Interviewer: What is the target, and where does the binder sit on it?

Designer: It is holo-[acyl-carrier-protein] synthase from an unclassified Helicobacter, the enzyme that attaches a phosphopantetheine arm to acyl carrier protein. The binder, a nanobody of 113 residues, is modelled against a surface made of strands, helices and short stretches of loop. Every structure here is predicted, and every effect comes from a computed assessment of the interface, with nothing measured.

Interviewer: The target sequence is: MFEVGIDLIHISRIKDASLKYGEHFLRRFLNEDELKLVTLESNINYQKVAGVWALKEACAKALKTGIGRELSFHDMVYFKTSSAPNLTLSPRALEKFKVKKISVSLSHDKDLLIAICNIFKD

The starting nanobody is: DVQLQASGGGSVQAGGSLRLSCVASQNIFRNAVMGWYRQVPGSQRERVALIGRSDTYYAGSVEGRFTISRDNAKNSIYLQMNNLKPEDSAVYYCRAFYTEEYWGQGTQVTVSS

This is the structural model for those sequences.
């Protein structure tokens, strides 16, 4: 069974929240490895931060759940192969949602960023 | 594509130990959720143990007796099976989930009374 989720955001909203609330905001949805992926020489790339946020939101929508008790931000793990974005799940979420395949894509234009997450599951 | 090679099965007496190994063919191992499943004839394949980046999960029937571990440098996972019981007899399959699931060929574990 294929499911799809989409999230559309303004990059500036993520940047403003990051600057206002600091590293506490980022660590709410980024693990240490993800934080390294969005940081270059101590500078945060807010377009990449927004991308990770939007991918995790799109994944939760594809699983037809909110982010909370059933699926946390840290149950979804962002990483790259070559230059392509990827998303995988924690062992807990993988078992709970019976996911067999995840495919993601990102696109942005100026301040708008869209993420799509396709999931094949039982 | 990812290929998985499982090994280490065999026959042991009840109370004995075995160590299963599974080697992944590609260097995507770090981000994969790896695991062991088992199947007896006529039953569905059941989860035995899963290992992610820093967390593990066990079936209740094996908790305390089995230990899953990973060696990212060797693209390998292991299942140490202690205090084996006849009900642990099954074909054991390793599984990797990167962005898609991959299955290895099974390895037979047989525990005699």

How do the two meet?

Designer: Numbering runs sequentially along each chain, without an antibody scheme. The nanobody's CDR3 lies along target residues V99 to I102 and reaches F79, N86 and T88. CDR2 gathers around target P91, with framework R47 pairing with target E95 nearby. CDR1 and CDR2 each send an arginine toward target D33.

Interviewer: The first mutation is F29→W in CDR1, where the phenylalanine has no consistent contact with the target. What happens?

Designer: Predicted affinity rises, and this design becomes the current lead. W29 rests against target F79. The larger indole probably spans a gap that the phenyl ring cannot, bringing two aromatic surfaces together.

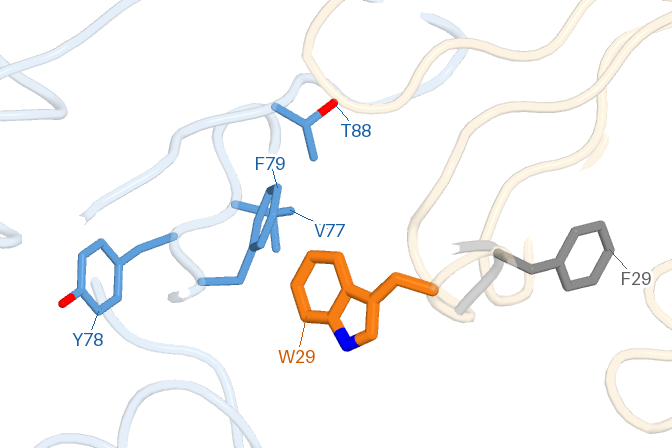
F29→W near target V77, Y78, F79 and T88, with the old side chain gray, the new one orange and target residues blue. These views use one predicted model apiece and draw its polar contacts as dashes; the text counts only contacts that most of the models share.

Interviewer: In CDR3, T99 touches target F79 and N86, and its backbone hydrogen-bonds to that of target I102. What does T99→S do?

Designer: Predicted affinity is essentially unchanged, so the current lead keeps threonine. Serine holds the backbone bond but gives up the F79 and N86 contacts, while binder F97 picks up target T88. The threonine methyl seems to matter little, or its loss is offset.

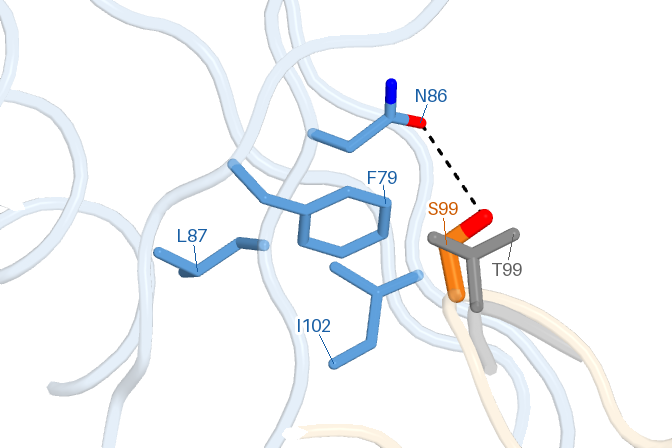
T99→S with target F79, N86, L87 and I102.

Interviewer: R53 in CDR2 forms a salt bridge with target D33. How does R53→T fare?

Designer: This design is expected to be a weaker binder. T53 makes no lasting contact with the target. A short, neutral side chain presumably offers neither the reach nor the charge to engage the aspartate.

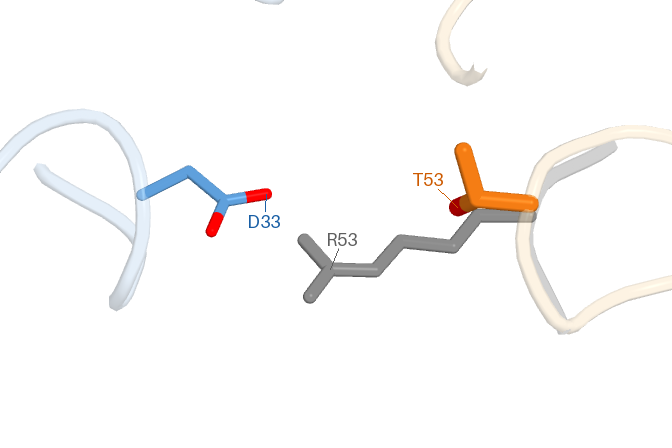
R53→T with target D33.

Interviewer: F97 in CDR3 nestles among target L94, V99, K100, K101 and I102. What about F97→W?

Designer: Predicted affinity falls sharply. The nanobody can no longer be placed reliably on the target, so I can't describe contacts for W97. One plausible reading is that the hollow formed by those residues is too small for a double ring.

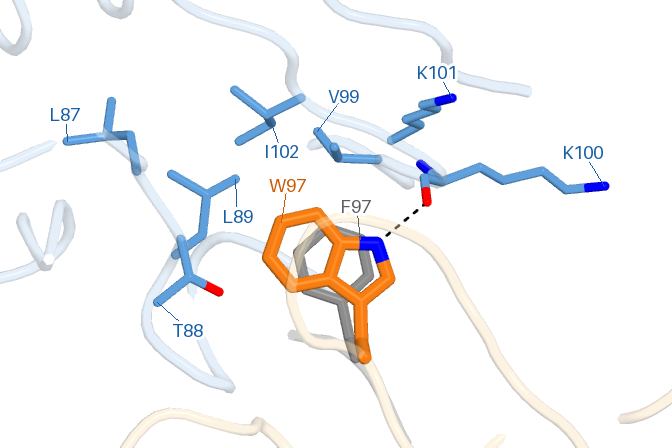
F97→W with target L87, T88, L89 and V99 to I102.

Interviewer: And F97→Y, starting from the same phenylalanine among the same neighbours?

Designer: That is also predicted to impair binding severely, and again no trustworthy arrangement of the complex emerges. Tyrosine adds only a hydroxyl, which suggests that the tip of the ring has little spare room, or that a polar group would be buried there without a partner.

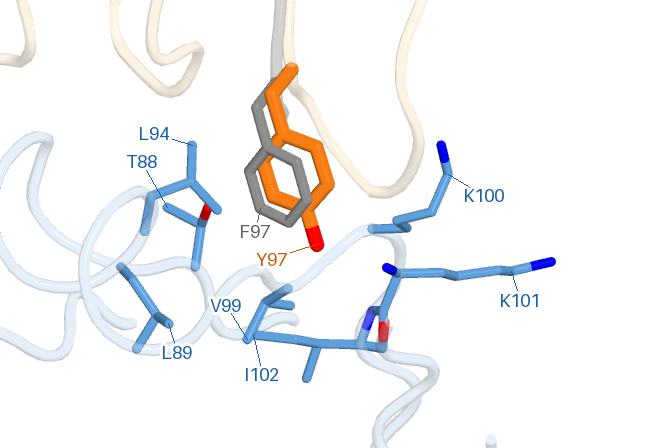
F97→Y with target T88, L89, L94 and V99 to I102.

Interviewer: Back to binder T99, with its contacts to target F79 and N86 and its backbone bond to I102. What comes of T99→I?

Designer: The design is expected to be a much weaker binder. I99 retains the backbone bond and loses the other contacts. Serine does the same without penalty, so those losses don't explain the result. The position may need a small side chain or a hydroxyl, and isoleucine provides neither.

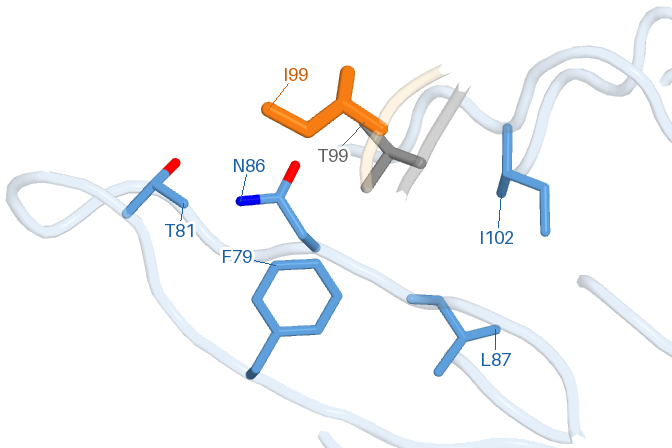
T99→I with target F79, T81, N86, L87 and I102.

Interviewer: L50 in CDR2 leans on target P91. What is the effect of L50→F?

Designer: Predicted affinity falls a long way. F50 only grazes target P91 and E95. Elsewhere, binder R95 loses a hydrogen bond to the backbone of target V99, and binder T99 parts from target F79. The rigid ring probably fits poorly and shifts the nanobody enough to disturb CDR3.

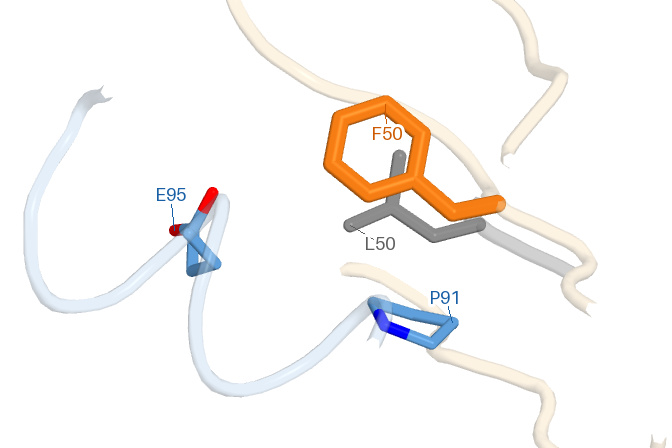
L50→F with target P91 and E95.

Interviewer: R53→L replaces the CDR2 arginine that pairs with target D33. How does it compare with the current lead?

Designer: It is predicted to impair binding greatly. The salt bridge disappears, and L53 merely brushes the target's N31. Both replacements at this position remove the charge, which is the likely common cost. Leucine may fare worse than threonine because it leaves a greasy group beside a polar patch.

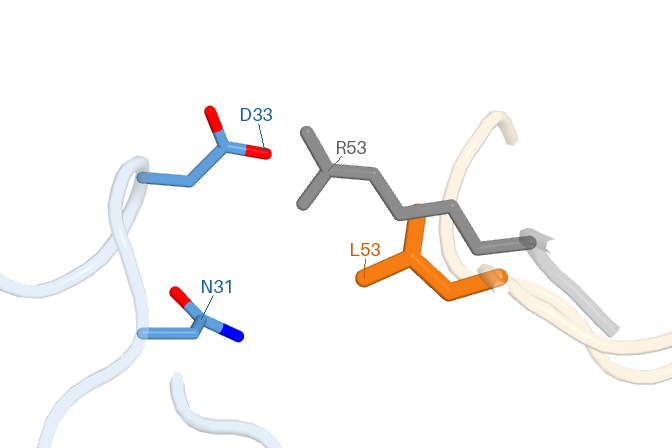
R53→L with target N31 and D33.

Interviewer: Binder E100, in CDR3, lies against target K101 and forms a salt bridge with it. What does E100→Q give?

Designer: A design expected to be a weaker binder. Q100 still lies against the lysine, but the salt bridge is gone. Because glutamine is nearly the same size and shape as glutamate, the comparison points to the negative charge as the useful feature.

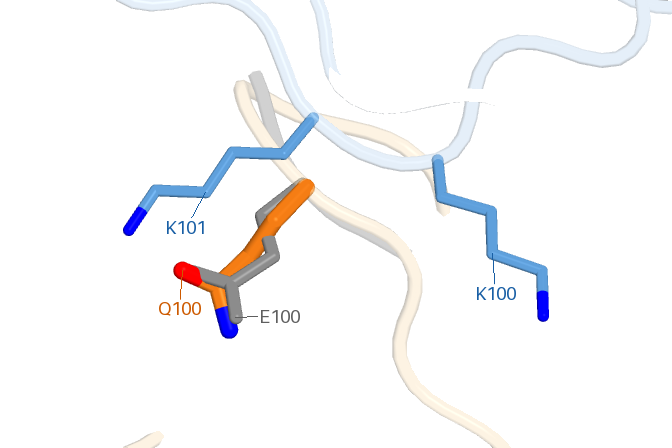
E100→Q with target K100 and K101.

Interviewer: Its neighbour E101 rests on target K100, and their backbones share a hydrogen bond. What happens with E101→R?

Designer: Predicted affinity falls steeply, and the modelled complex is too uncertain to assign new contacts. Reversing the charge next to target K100 and K101 probably brings repulsion to the place where the two backbones pair.

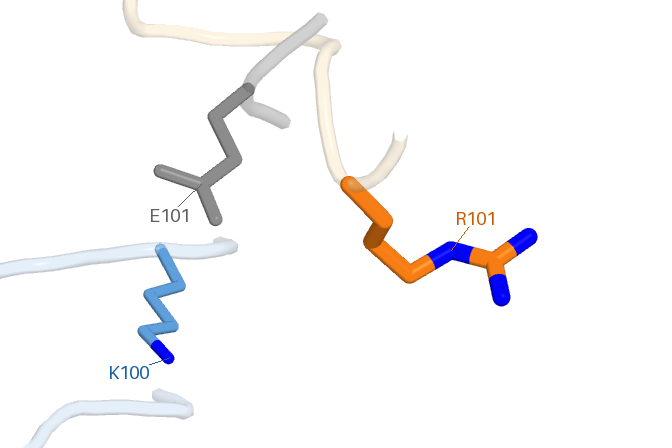
E101→R, laid onto the earlier design's pose, with target K100.

Interviewer: R30 in CDR1 makes the other salt bridge to target D33. What about R30→P?

Designer: The mutation is predicted to impair binding. P30 has no stable contact with the target. Losing the charge pair is the simplest explanation, though proline also restricts the backbone and could reshape the loop that carries W29.

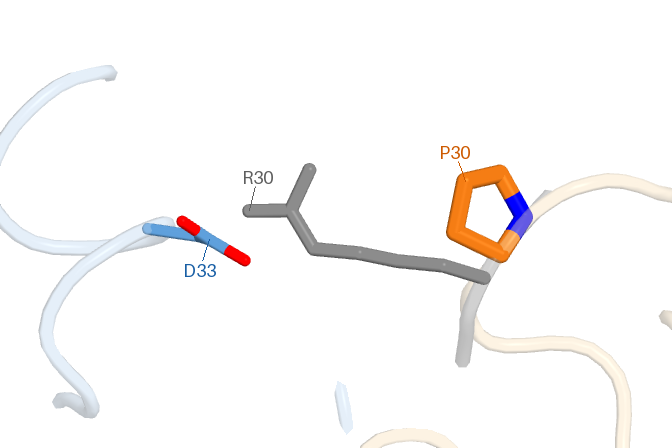
R30→P with target D33.

Interviewer: Y57 in CDR2 sits against target P91 and R92. Where does Y57→D leave things?

Designer: This design is expected to be a stronger binder and becomes the current lead, carrying F29→W/Y57→D. D57 keeps the P91 contact and no longer touches R92, so the contacts alone don't account for the gain. A negative charge near that arginine may help at a distance, but no salt bridge between them is predicted.

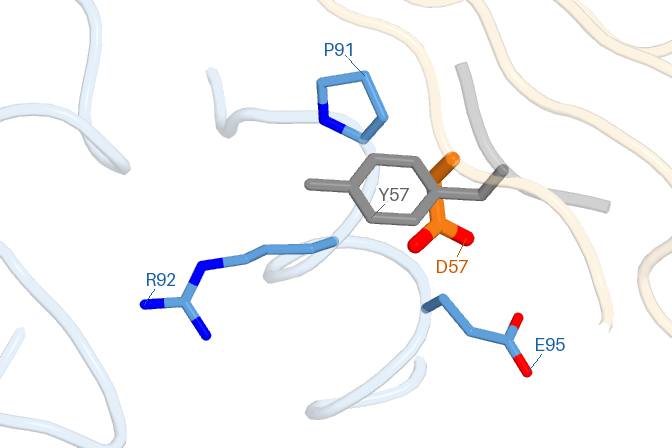
Y57→D with target P91, R92 and E95.

Interviewer: E101→D changes the binder glutamate that rests on target K100 and bonds to its backbone. What is the result?

Designer: Predicted affinity falls. D101 preserves the backbone bond but stops resting on the lysine, and a new hydrogen bond from binder Y37 to target E95 doesn't make up the difference. Since the charge is unchanged, glutamate's extra methylene appears to matter, probably by letting it lie along the lysine.

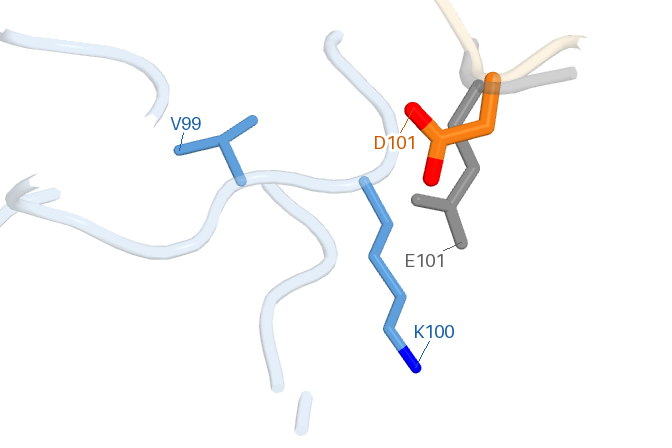
E101→D with target V99 and K100.

Interviewer: Binder R95, at the start of CDR3, hydrogen-bonds to the backbone of target V99. How does R95→H do?

Designer: It is expected to make a weaker binder. H95 loses that bond and only skims target L94, although binder E101 gains a salt bridge with target K100. Histidine is probably too short to reach the backbone carbonyl as arginine does.

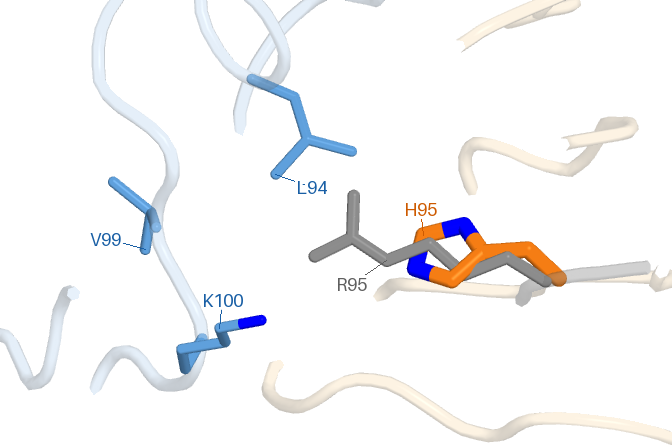
R95→H with target L94, V99 and K100.

Interviewer: The current lead still has E101 alongside target K100, with their backbones bonded. What does E101→Y do?

Designer: It is predicted to impair binding badly. Y101 contacts target L94, V99 and K100 and hydrogen-bonds to the V99 backbone. However, the backbone pairing with K100 is lost, as is the bond from binder R95 to V99. The tyrosine seems to displace interactions worth more than those it adds, and it also removes a negative charge beside the lysines.

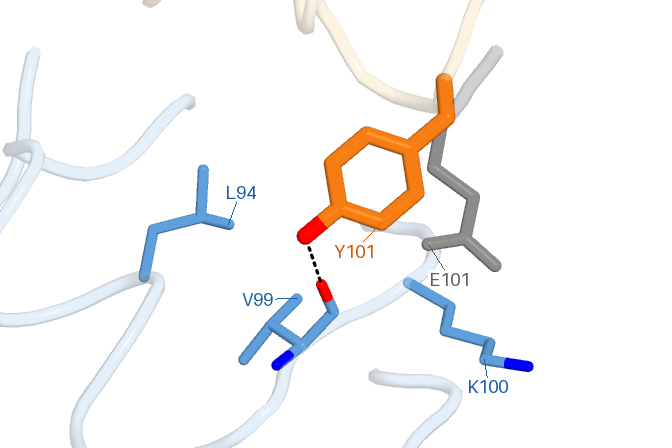
E101→Y with target L94, V99 and K100.

Interviewer: In the current lead, Y98 of CDR3 engages only through a backbone hydrogen bond to target T88. What about Y98→I?

Designer: That mutation is predicted to improve binding, and it joins the other two in the current lead. I98 keeps the bond to T88 and also presses against target F79. A compact, branched hydrophobic side chain may fit that ring better than tyrosine does, especially with binder W29 on the same residue.

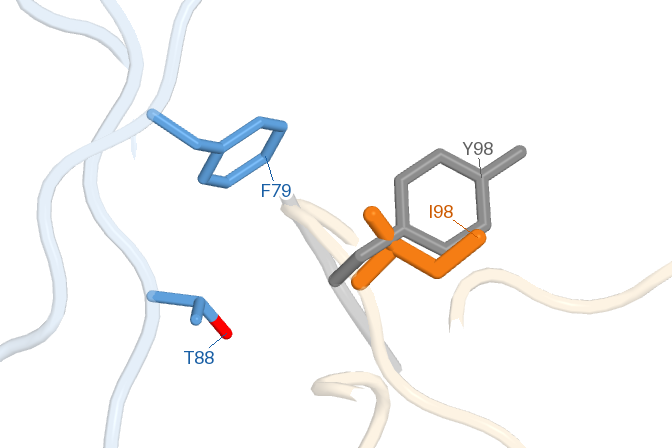
Y98→I with target F79 and T88.

Interviewer: L50→H swaps out the CDR2 leucine that leans on target P91. How does that design fare?

Designer: It is expected to be a far weaker binder. H50 touches target P91, L94 and E95, and binder N31 gains a contact with target V77, so lost contact is not the explanation. Burying a polar ring may be costly. Taken with the phenylalanine result, it suggests that flat rings suit this spot less well than leucine.

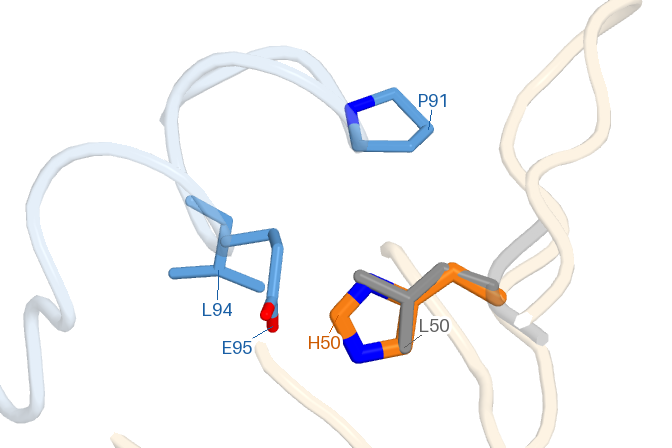
L50→H with target P91, L94 and E95.

Interviewer: And F97→L, where the binder's phenylalanine meets target L94 and the stretch from V99 to I102?

Designer: Predicted affinity falls heavily. L97 reaches only target L94 and K100, letting go of V99, K101 and I102. Binder T99 also loses target F79, while binder R53 gains target N31. Leucine probably underfills a hollow that tryptophan and tyrosine would crowd.

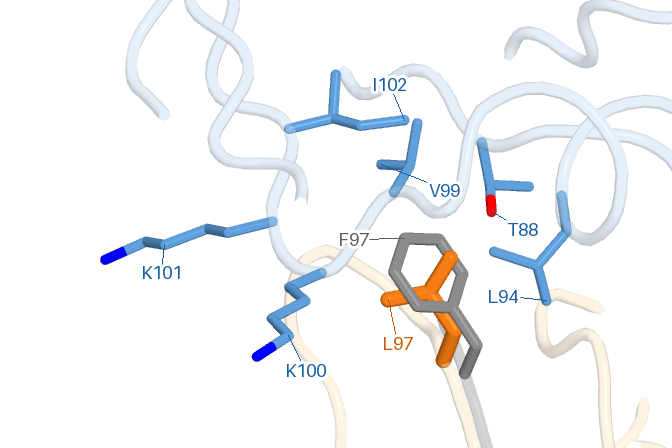
F97→L with target T88, L94 and V99 to I102.

Interviewer: Which design comes out best overall?

Designer: The one carrying F29→W/Y57→D/Y98→I. It is expected to be a much stronger binder than the starting nanobody, and its interface is predicted with confidence. In that complex, W29 touches target T88 as well as F79.

Its sequence is: DVQLQASGGGSVQAGGSLRLSCVASQNIWRNAVMGWYRQVPGSQRERVALIGRSDTDYAGSVEGRFTISRDNAKNSIYLQMNNLKPEDSAVYYCRAFITEEYWGQGTQVTVSS

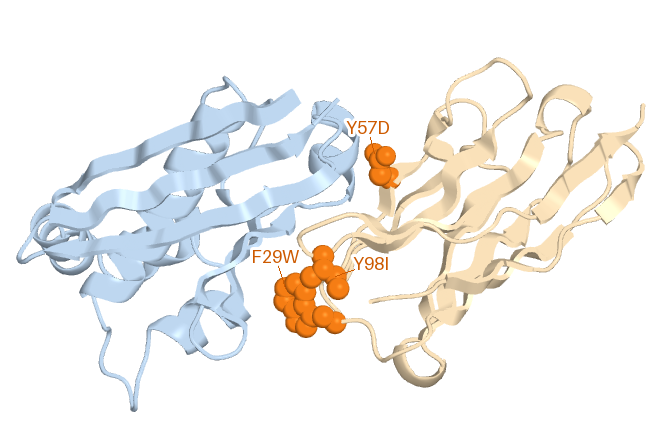
The whole final complex, with the target pale blue, the binder pale orange and the side chains that differ from the start as orange spheres.

Interviewer: So what does this target want from a binder?

Designer: The predictions favor a CDR3 that bonds through its backbone to target T88, K100 and I102, with phenylalanine at binder position 97 filling the hollow beside target L94. Around target F79 they favor hydrophobic cover from tryptophan at binder position 29 and isoleucine at 98, with a small threonine or serine at 99. At target P91 they prefer leucine at binder position 50, and aspartate over tyrosine at 57.

They also favor charged side chains with enough reach: binder R30 and R53 for target D33, binder E100 and E101 for target K101 and K100, and binder R95 for the backbone of target V99. They argue against removing or reversing those charges, shortening those side chains, putting rings at 50, adding hydrophobic bulk at 99 or resizing the residue at 97. Extra contacts alone are no assurance of higher predicted affinity, particularly when they cost a hydrogen bond to the target's backbone.